# Fitting a nanobody to carbonic anhydrase

A protein surface that mixes hydrophobic side chains with amides, charges and exposed backbone poses a chemical problem: a binder must cover the greasy parts without stranding polar groups away from water. Here that surface belongs to carbonic anhydrase, and the binder is a 123-residue nanobody.

Target sequence: MTAPTSPQEAYQLLLQKNEEYVNGSSNSALLTAEKRKDLADNGQHPYAIIVTCADSRVPAEHIFNAGLGELFVIRNAGNVVSDFVLGSVEYGVEHLGCKLVVVLGHTNCGAVGATLAGKPEEGVINSIIREIRTNIGDETGADEAENLNAQVSAQKIAANEIVKEFIEAGKVAVVAAKYNIETGAVTFL

Starting nanobody: EVQLVESGGGLVKPGGSLRLSCAASGFTNLFYTMAWFRQAPGKEREFVSAINDVGSTKYADSVKGRFTISRDNAKNSLYLQMNSLRAEDTAVYYCAASVVGVAYIRESDAYVWGQGTLVTVSS

Folding the sequences together gives this model.
């Protein structure tokens, strides 16, 4: 498949690749020694940035049937935005030429669930819980909270000065999506 | 430059229907979300409905089941079909767009606004 040259092409490629994953038509990704050497010699040119959860059930490269070097993946518990996430997105957009940024939430998210349960937590995990609570406001439904968390995170990314300039130039788009861990399907939000 | 122009507002009786349109021009990419907001006299502007470029939709609870949002990407047009109208639906309705491709827009996320079209629901 030729590399996408626009946000629209990148979006359609992700949809196609997820459909392959869901239908069991996954091509074993090219994980060959030749591909590793090519990337070492010539660098990476991922077409999309995936900001997603660290949940072990949410492996971005499998979900989107991706080979080496095709995706730039950023993960943390709860797929929330920090300065480190923003800096990674800036790098992918400005220096690697990624065409699409997807904030990918998922069903049965433990971090969202913990935030909704409201039990006191100790430790720096509270930075994640506070961020999710800010994103979801007064929402109490798990499904809606997962959606809002991803959508508000996407809006935070799009508001970044560097990312915003690339969006306005038509060079990148920012979207939110949700992975269903049971069916494997990604639905764009 | 992006511009949004609403039309279709008017006077209608309770229980009636009305269809609003919003013509968009000047967009340079396809990943934008379009939305309707409304502002009743003396109230803050509130979200009504949004639709992204692939047809995902969201509705405010107060309009679910009565209003239907749609878009025609070939014409760059947004529509709001309003059925079973009530007096509390009386407001100026605004078309808005965001460059983020999500079917949820806060007022602060809107990139551009239309001028508004008045809908009056009264006996």
């Amino acid at each position: 498949m030729t590399a996408p040259t626009s946000p629209q092409e990148a979006y359609q490629l992700l949809l196609q690749k997820n459909e392959e994953y869901v239908n069991g038509s996954s091509n074993s990704a090219l994980l060959t020694a030749e591909k590793r050497k090519d990337l070492a010699d010539n660098g990476q040119h991922p077409y999309a940035i995936i900001v997603t959860c660290a949940d072990s059930r949410v492996p971005a490269e499998h979900i989107f049937n991706a080979g080496l070097g095709e995706l730039f993946v950023i993960r943390n518990a709860g797929n929330v935005v920090s300065d480190f996430v923003l800096g990674s997105v800036e790098y992918g957009v400005e220096h690697l030429g990624c065409k699409l940024v997807v904030v990918l939430g998922h069903t049965n998210c433990g971090a969202v669930g913990a935030t909704l349960a409201g039990k006191p937590e100790e430790g720096v995990i509270n930075s994640i819980i506070r961020e999710i609570r800010t994103n979801i406001g007064d929402e109490t439904g798990a499904d809606e909270a997962e959606n809002l968390n991803a959508q508000v995170s996407a809006q935070k990314i799009a508001a970044n000065e560097i990312v915003k300039e690339f969006i306005e130039a038509g060079k990148v788009a920012v979207v939110a999506a949700k992975y269903n861990i049971e069916t494997g399907a990604v639905t764009f939000l | 430059e992006v511009q949004l122009v609403e039309s279709g507002g008017g006077l209608v009786k309770p229980g009636g229907s009305l269809r609003l349109s919003c013509a968009a021009s000047g967009f340079t990419n396809l990943f934008y979300t379009m939305a309707w907001f409304r502002q009743a006299p003396g109230k803050e502007r509130e979200f009504v409905s949004a639709i992204n470029d692939v047809g995902s939709t969201k509705y405010a609870d107060s309009v679910k089941g009565r209003f239907t949002i749609s878009r025609d990407n070939a014409k760059n047009s947004l529509y709001l079909q309003m059925n079973s109208l009530r007096a509390e639906d009386t407001a100026v309705y605004y078309c808005a767009a965001s460059v983020v491709g999500v079917a949820y827009i806060r007022e602060s996320d809107a990139y551009v606004w239309g001028q508004g079209t008045l809908v009056t629901v009264s006996s």

All structures and outcomes are computed rather than measured, with changes in binding reflecting how a structure prediction model rates each interface. Numbering runs sequentially along each chain, not by an antibody scheme. Each mutant is made from, and compared with, the current lead. At first that is the starting nanobody, which the model cannot place reliably on the target.

## 1. What do Gly101 to Val and Val102 to Trp do?

The predicted effect is negative. Both mutations add bulk to CDR3, the nanobody's third binding loop, but neither design docks convincingly, so contacts cannot explain the difference.

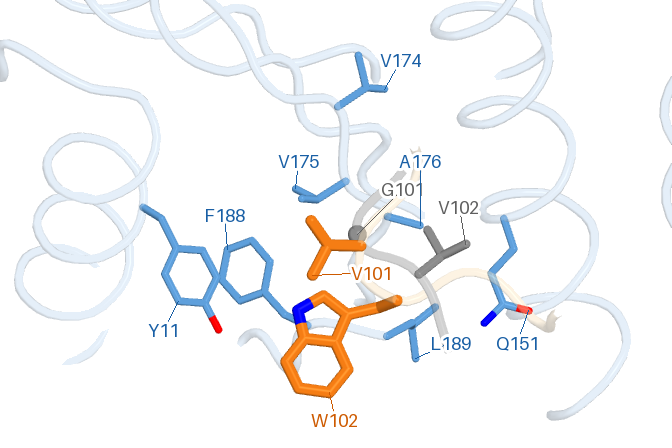
Gly101 to Val and Val102 to Trp, with old side chains gray, new ones orange, and target residues including Val174, Val175 and Phe188 blue. Dashes in these pictures mark polar contacts in a single prediction; a bond that most other predictions lack is treated as absent in the text.

## 2. How does Val99 to Arg fare?

This mutant is far more likely to bind, by the model, and becomes the current lead. The nanobody now has a defined position, with Arg99 in CDR3 forming a salt bridge to target Glu168 and lying against target Lys164. Its reach and charge pairing plausibly outweigh repulsion from that lysine.

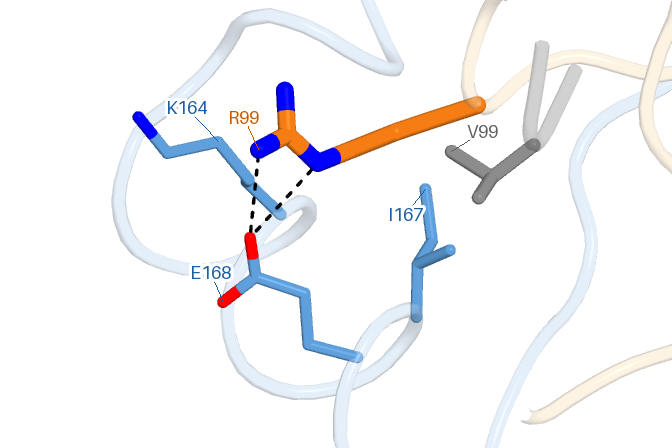
Val99 to Arg, with target Lys164, Ile167 and Glu168.

## 3. What follows from Ile105 to Phe and Asp109 to Met?

The pair is predicted to be very harmful. In the lead's CDR3, Ile105 grazes target Gln155 and Asp109 rests against it. The mutant cannot be placed reliably, and either added bulk or lost charge could be responsible.

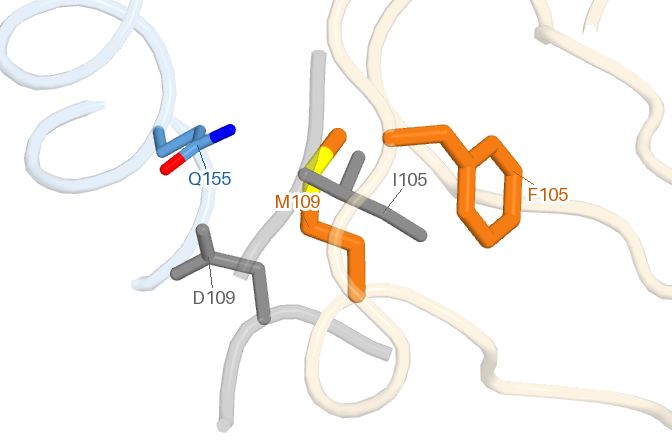
Ile105 to Phe and Asp109 to Met, with target Gln155.

## 4. What about Val54 to Pro with Arg106 to Gly?

Binding becomes far less likely, by the model. Val54 in CDR2 normally meets target Tyr11, while Arg106 in CDR3 brushes target Val152 and Gln155. Proline restricts a backbone and glycine loosens it, which may be why the mutant finds no settled position.

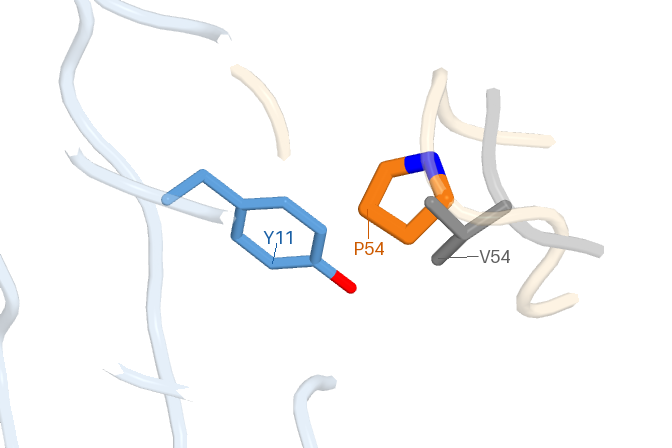
Val54 to Pro, with target Tyr11.

## 5. How do Phe31 to Met and Gly101 to Tyr compare?

Their predicted effect is strongly negative, and the docking becomes uncertain. In the lead, Phe31 in CDR1 nestles among target Pro7, Gln8, Tyr11, Ala173 and Val175, and Gly101 hydrogen-bonds backbone to backbone with target Val174. Tyrosine may crowd that close approach, though losing the Phe31 ring could also matter.

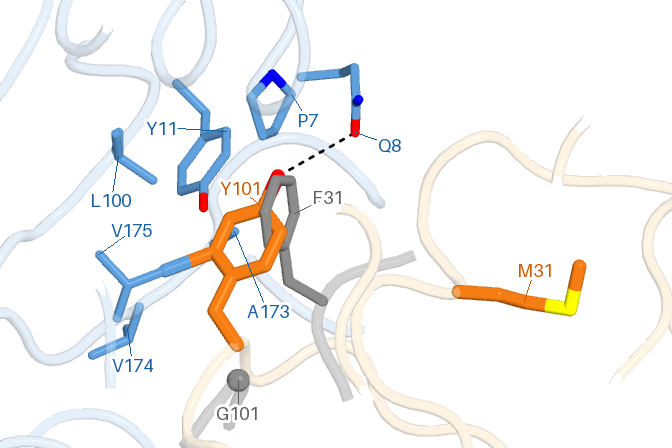
Phe31 to Met and Gly101 to Tyr, with target residues including Pro7, Tyr11 and Val174.

## 6. What does Ser98 to Tyr do?

This single mutation is predicted to be very harmful. Ser98 in CDR3 only skims target Gln155, yet the mutant has no dependable placement. There may be too little room here for a ring.

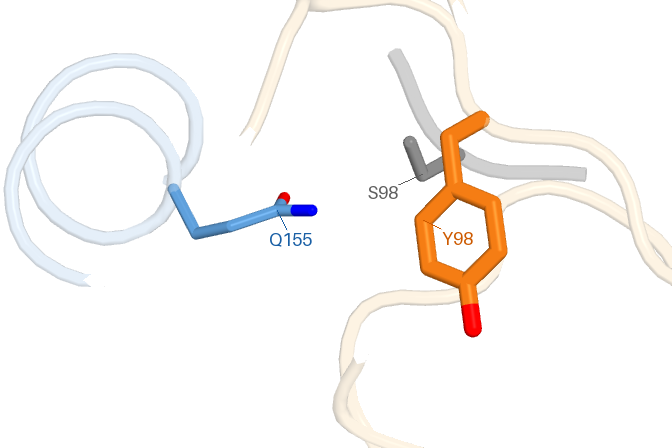
Ser98 to Tyr, overlaid on the earlier design's pose, with target Gln155.

## 7. What comes of Tyr104 to Gly and Arg106 to Glu?

By the model, this mutant is far less likely to bind. The lead's Tyr104, in CDR3, leans on target Leu148 and hydrogen-bonds through its backbone to target Gln155. Removing the ring while reversing the charge at binder position 106 leaves no clear binding mode, perhaps because the loop loses its hold on that helix.

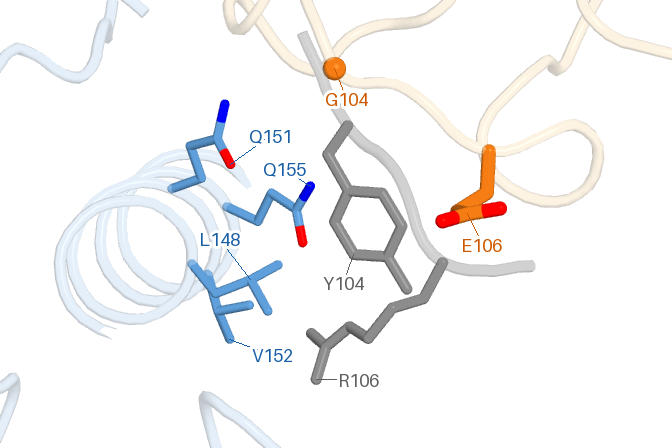
Tyr104 to Gly and Arg106 to Glu, with target Leu148, Gln151, Val152 and Gln155.

## 8. How do Leu30 to Arg and Asp53 to Trp fare?

Together they are predicted to be helpful, and both join the current lead. In CDR1, Arg30 hydrogen-bonds to target Gln8, which leucine only grazes. In CDR2, Trp53 covers target Tyr11, Val175 and Phe188, whereas aspartate has no lasting partner. Either gain may offset the contacts lost between binder Phe31 and target Val175, and between binder Val54 and target Tyr11.

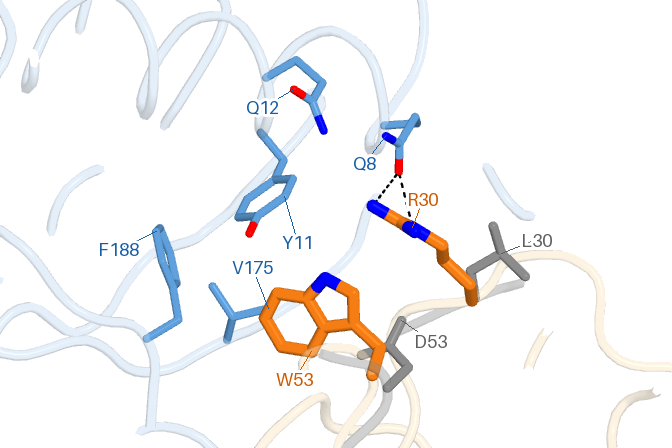
Leu30 to Arg and Asp53 to Trp, with target residues including Gln8, Tyr11, Val175 and Phe188.

## 9. What about Thr28 to Ile with Val100 to Ile?

The predicted effect is negative. In CDR1, Ile28 gives up threonine's light contacts around target Glu168. In CDR3, Ile100 keeps valine's contacts with target Gln155 and Ala158 but loses Ala154 and Val174, suggesting that the larger side chain seats less well.

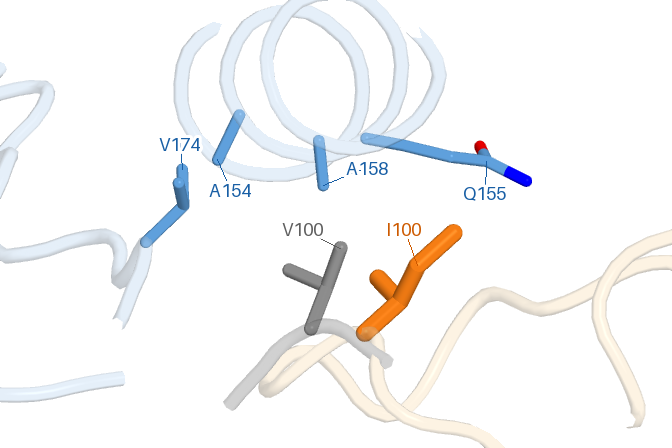
Val100 to Ile, with target Ala154, Gln155, Ala158 and Val174.

## 10. What does Val102 to Tyr change?

It makes binding far less likely, by the model. Valine spans the target's helix, at Gln151 and Gln155, and its strand, at Val175 and Ala176. Tyrosine keeps only the helix contacts, so it is probably too large to fit between them.

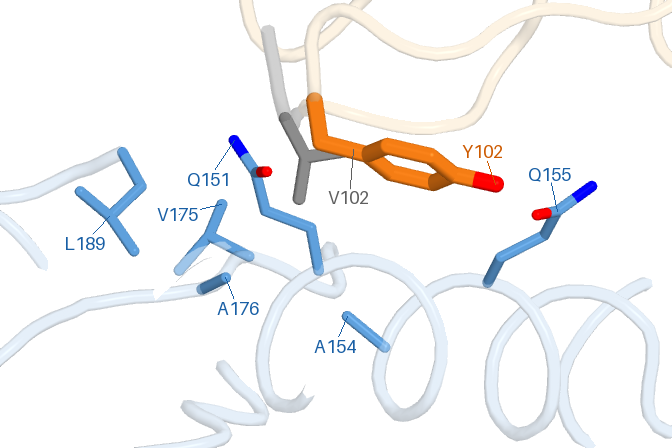
Val102 to Tyr, with target residues including Gln151, Gln155, Val175 and Ala176.

## 11. What follows from Arg99 to Tyr and Asp109 to Arg?

The combination is predicted to be harmful. Tyr99 still lies against target Lys164, Ile167 and Glu168, but a hydrogen bond replaces the salt bridge. Arg109 meets target Gln155 more loosely than aspartate does. Either change could account for the decline.

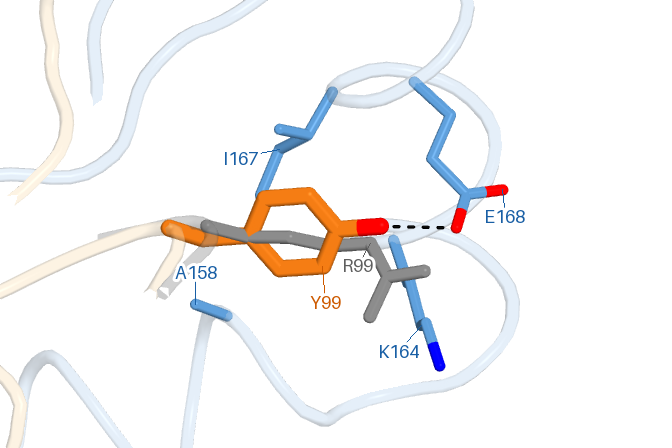
Arg99 to Tyr, with target Ala158, Lys164, Ile167 and Glu168.

## 12. How do Lys58 to Arg and Val100 to Ser compare?

Their predicted effect is positive, so this mutant becomes the current lead. Ser100 trades valine's nonpolar contacts for a hydrogen bond to target Gln155, while binder Thr28 and Asn29 gain hydrogen bonds to the target backbone at Glu168 and Ile167. Arg58 in CDR2 loses lysine's salt bridge to target Glu144. Serine therefore seems the likelier contributor, but no mutant isolates it.

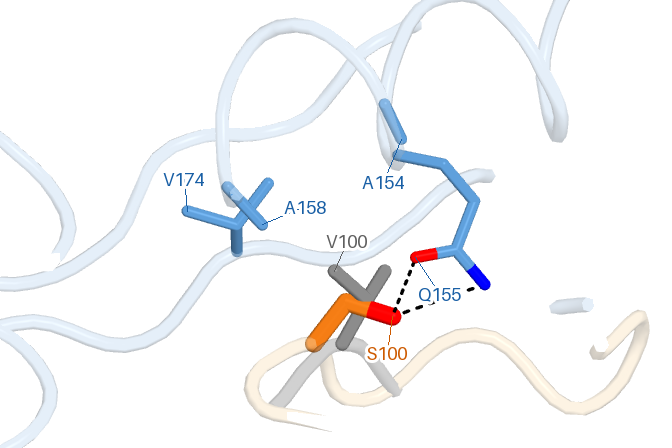
Val100 to Ser, with target Ala154, Gln155, Ala158 and Val174.

## 13. What comes of Arg99 to Ser and Ala103 to Gly?

The model finds this mutant far less likely to bind. Ser99 contacts target Ile167 but no longer reaches Lys164 or Glu168, and the hydrogen bonds from binder Thr28 and Asn29 disappear. Position 103 in CDR3 makes only faint contact either way, although glycine could loosen the loop.

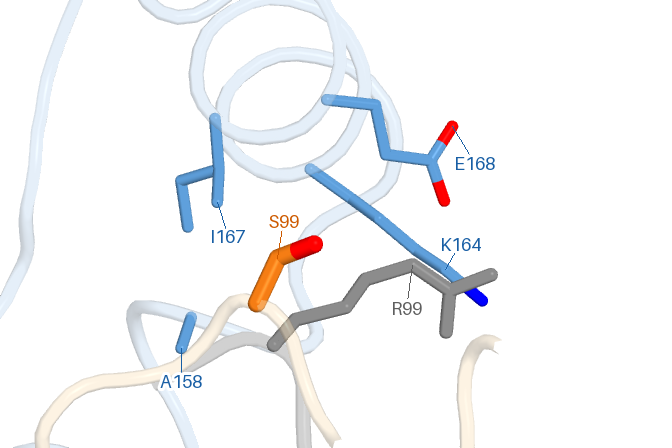
Arg99 to Ser, with target Ala158, Lys164, Ile167 and Glu168.

## 14. How does Tyr104 to Val fare?

Its predicted effect is strongly negative. Valine retains the backbone hydrogen bond to target Gln155 and the contact with Gln151, but loses Leu148 and Val152. Binder Ser100 also loses its hydrogen bond. The ring's broad coverage of the helix appears to matter.

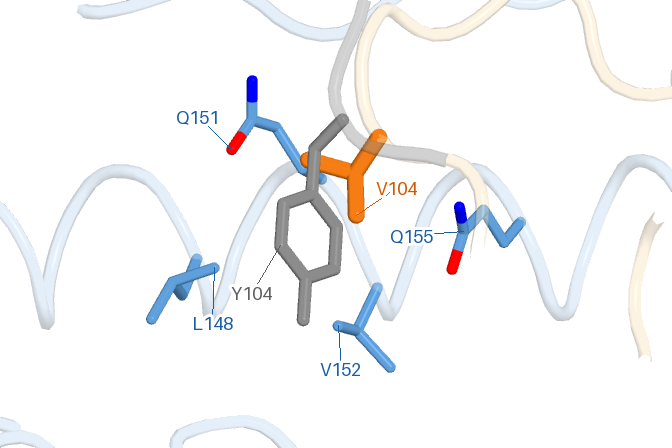
Tyr104 to Val, with target Leu148, Gln151, Val152 and Gln155.

## 15. What do Arg30 to Ser and Arg99 to Leu do?

They are predicted to be harmless, with about the same outcome, and the current lead stays. Ser30 loses the hydrogen bond to target Gln8, and Leu99 loses the salt bridge but rests against target Lys164 and Ile167. Binder Phe31 and Trp53 regain target Tyr11 and Phe188, respectively, so nonpolar contact may compensate for the missing polar bonds.

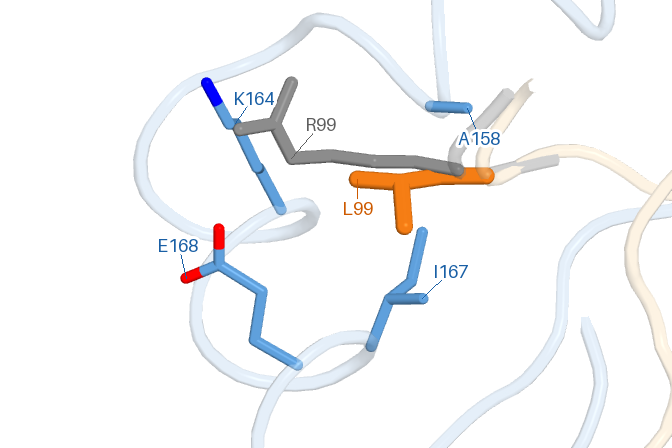
Arg99 to Leu, with target Ala158, Lys164, Ile167 and Glu168.

## 16. What about Ser100 to Val with Arg106 to Gly?

This pair is predicted to be very harmful. Val100 touches target Gln155 and Ala158 but lacks serine's hydrogen bond, and Gly106 gives up the contact with target Val152. Since earlier leads tolerate Val100, losing the arginine may contribute, but the effects cannot be separated.

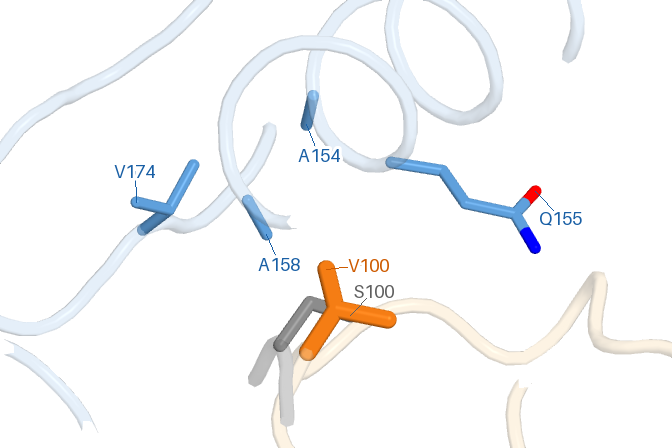
Ser100 to Val, with target Ala154, Gln155, Ala158 and Val174.

## What does this target want from a binder?

The best design overall is mutant 12, carrying Leu30 to Arg, Asp53 to Trp, Lys58 to Arg, Val99 to Arg and Val100 to Ser. By the model, it is far more likely to bind than the start, and its interface is predicted with confidence.

Final nanobody: EVQLVESGGGLVKPGGSLRLSCAASGFTNRFYTMAWFRQAPGKEREFVSAINWVGSTRYADSVKGRFTISRDNAKNSLYLQMNSLRAEDTAVYYCAASRSGVAYIRESDAYVWGQGTLVTVSS

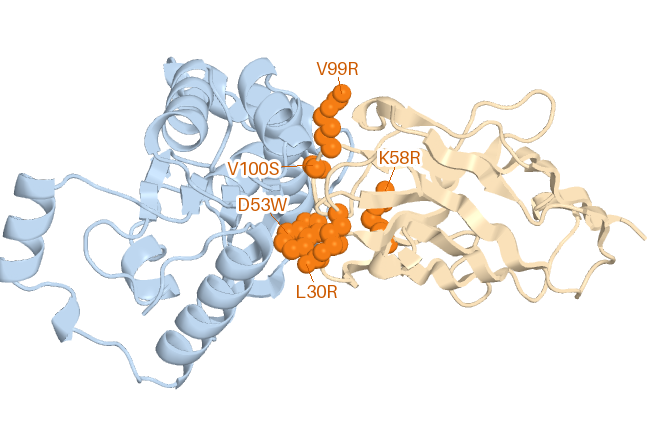
The whole final complex, with the target pale blue, the binder pale orange, and side chains that differ from the start as orange spheres.

The predictions favor a CDR3 fitted closely to the target's helices and strand. Single mutations give the clearest support to a long arginine at binder position 99, a compact valine at 102 and a broad tyrosine at 104. Charge at 99 seems dispensable, since leucine serves about as well when paired with Ser30.

Paired mutations suggest, less firmly, a small polar serine at 100 for target Gln155 and glycine at 101 for backbone pairing with target Val174. They also favor aromatic residues at binder positions 31 and 53, against the target's N-terminal helix and nearby strand, and keeping binder Arg106 and Asp109.

The predictions disfavor bulky rings at binder positions 98 and 102, and valine at 99 or 104. With less certainty, they also argue against serine at 99, isoleucine at 100 and enlarging Gly101.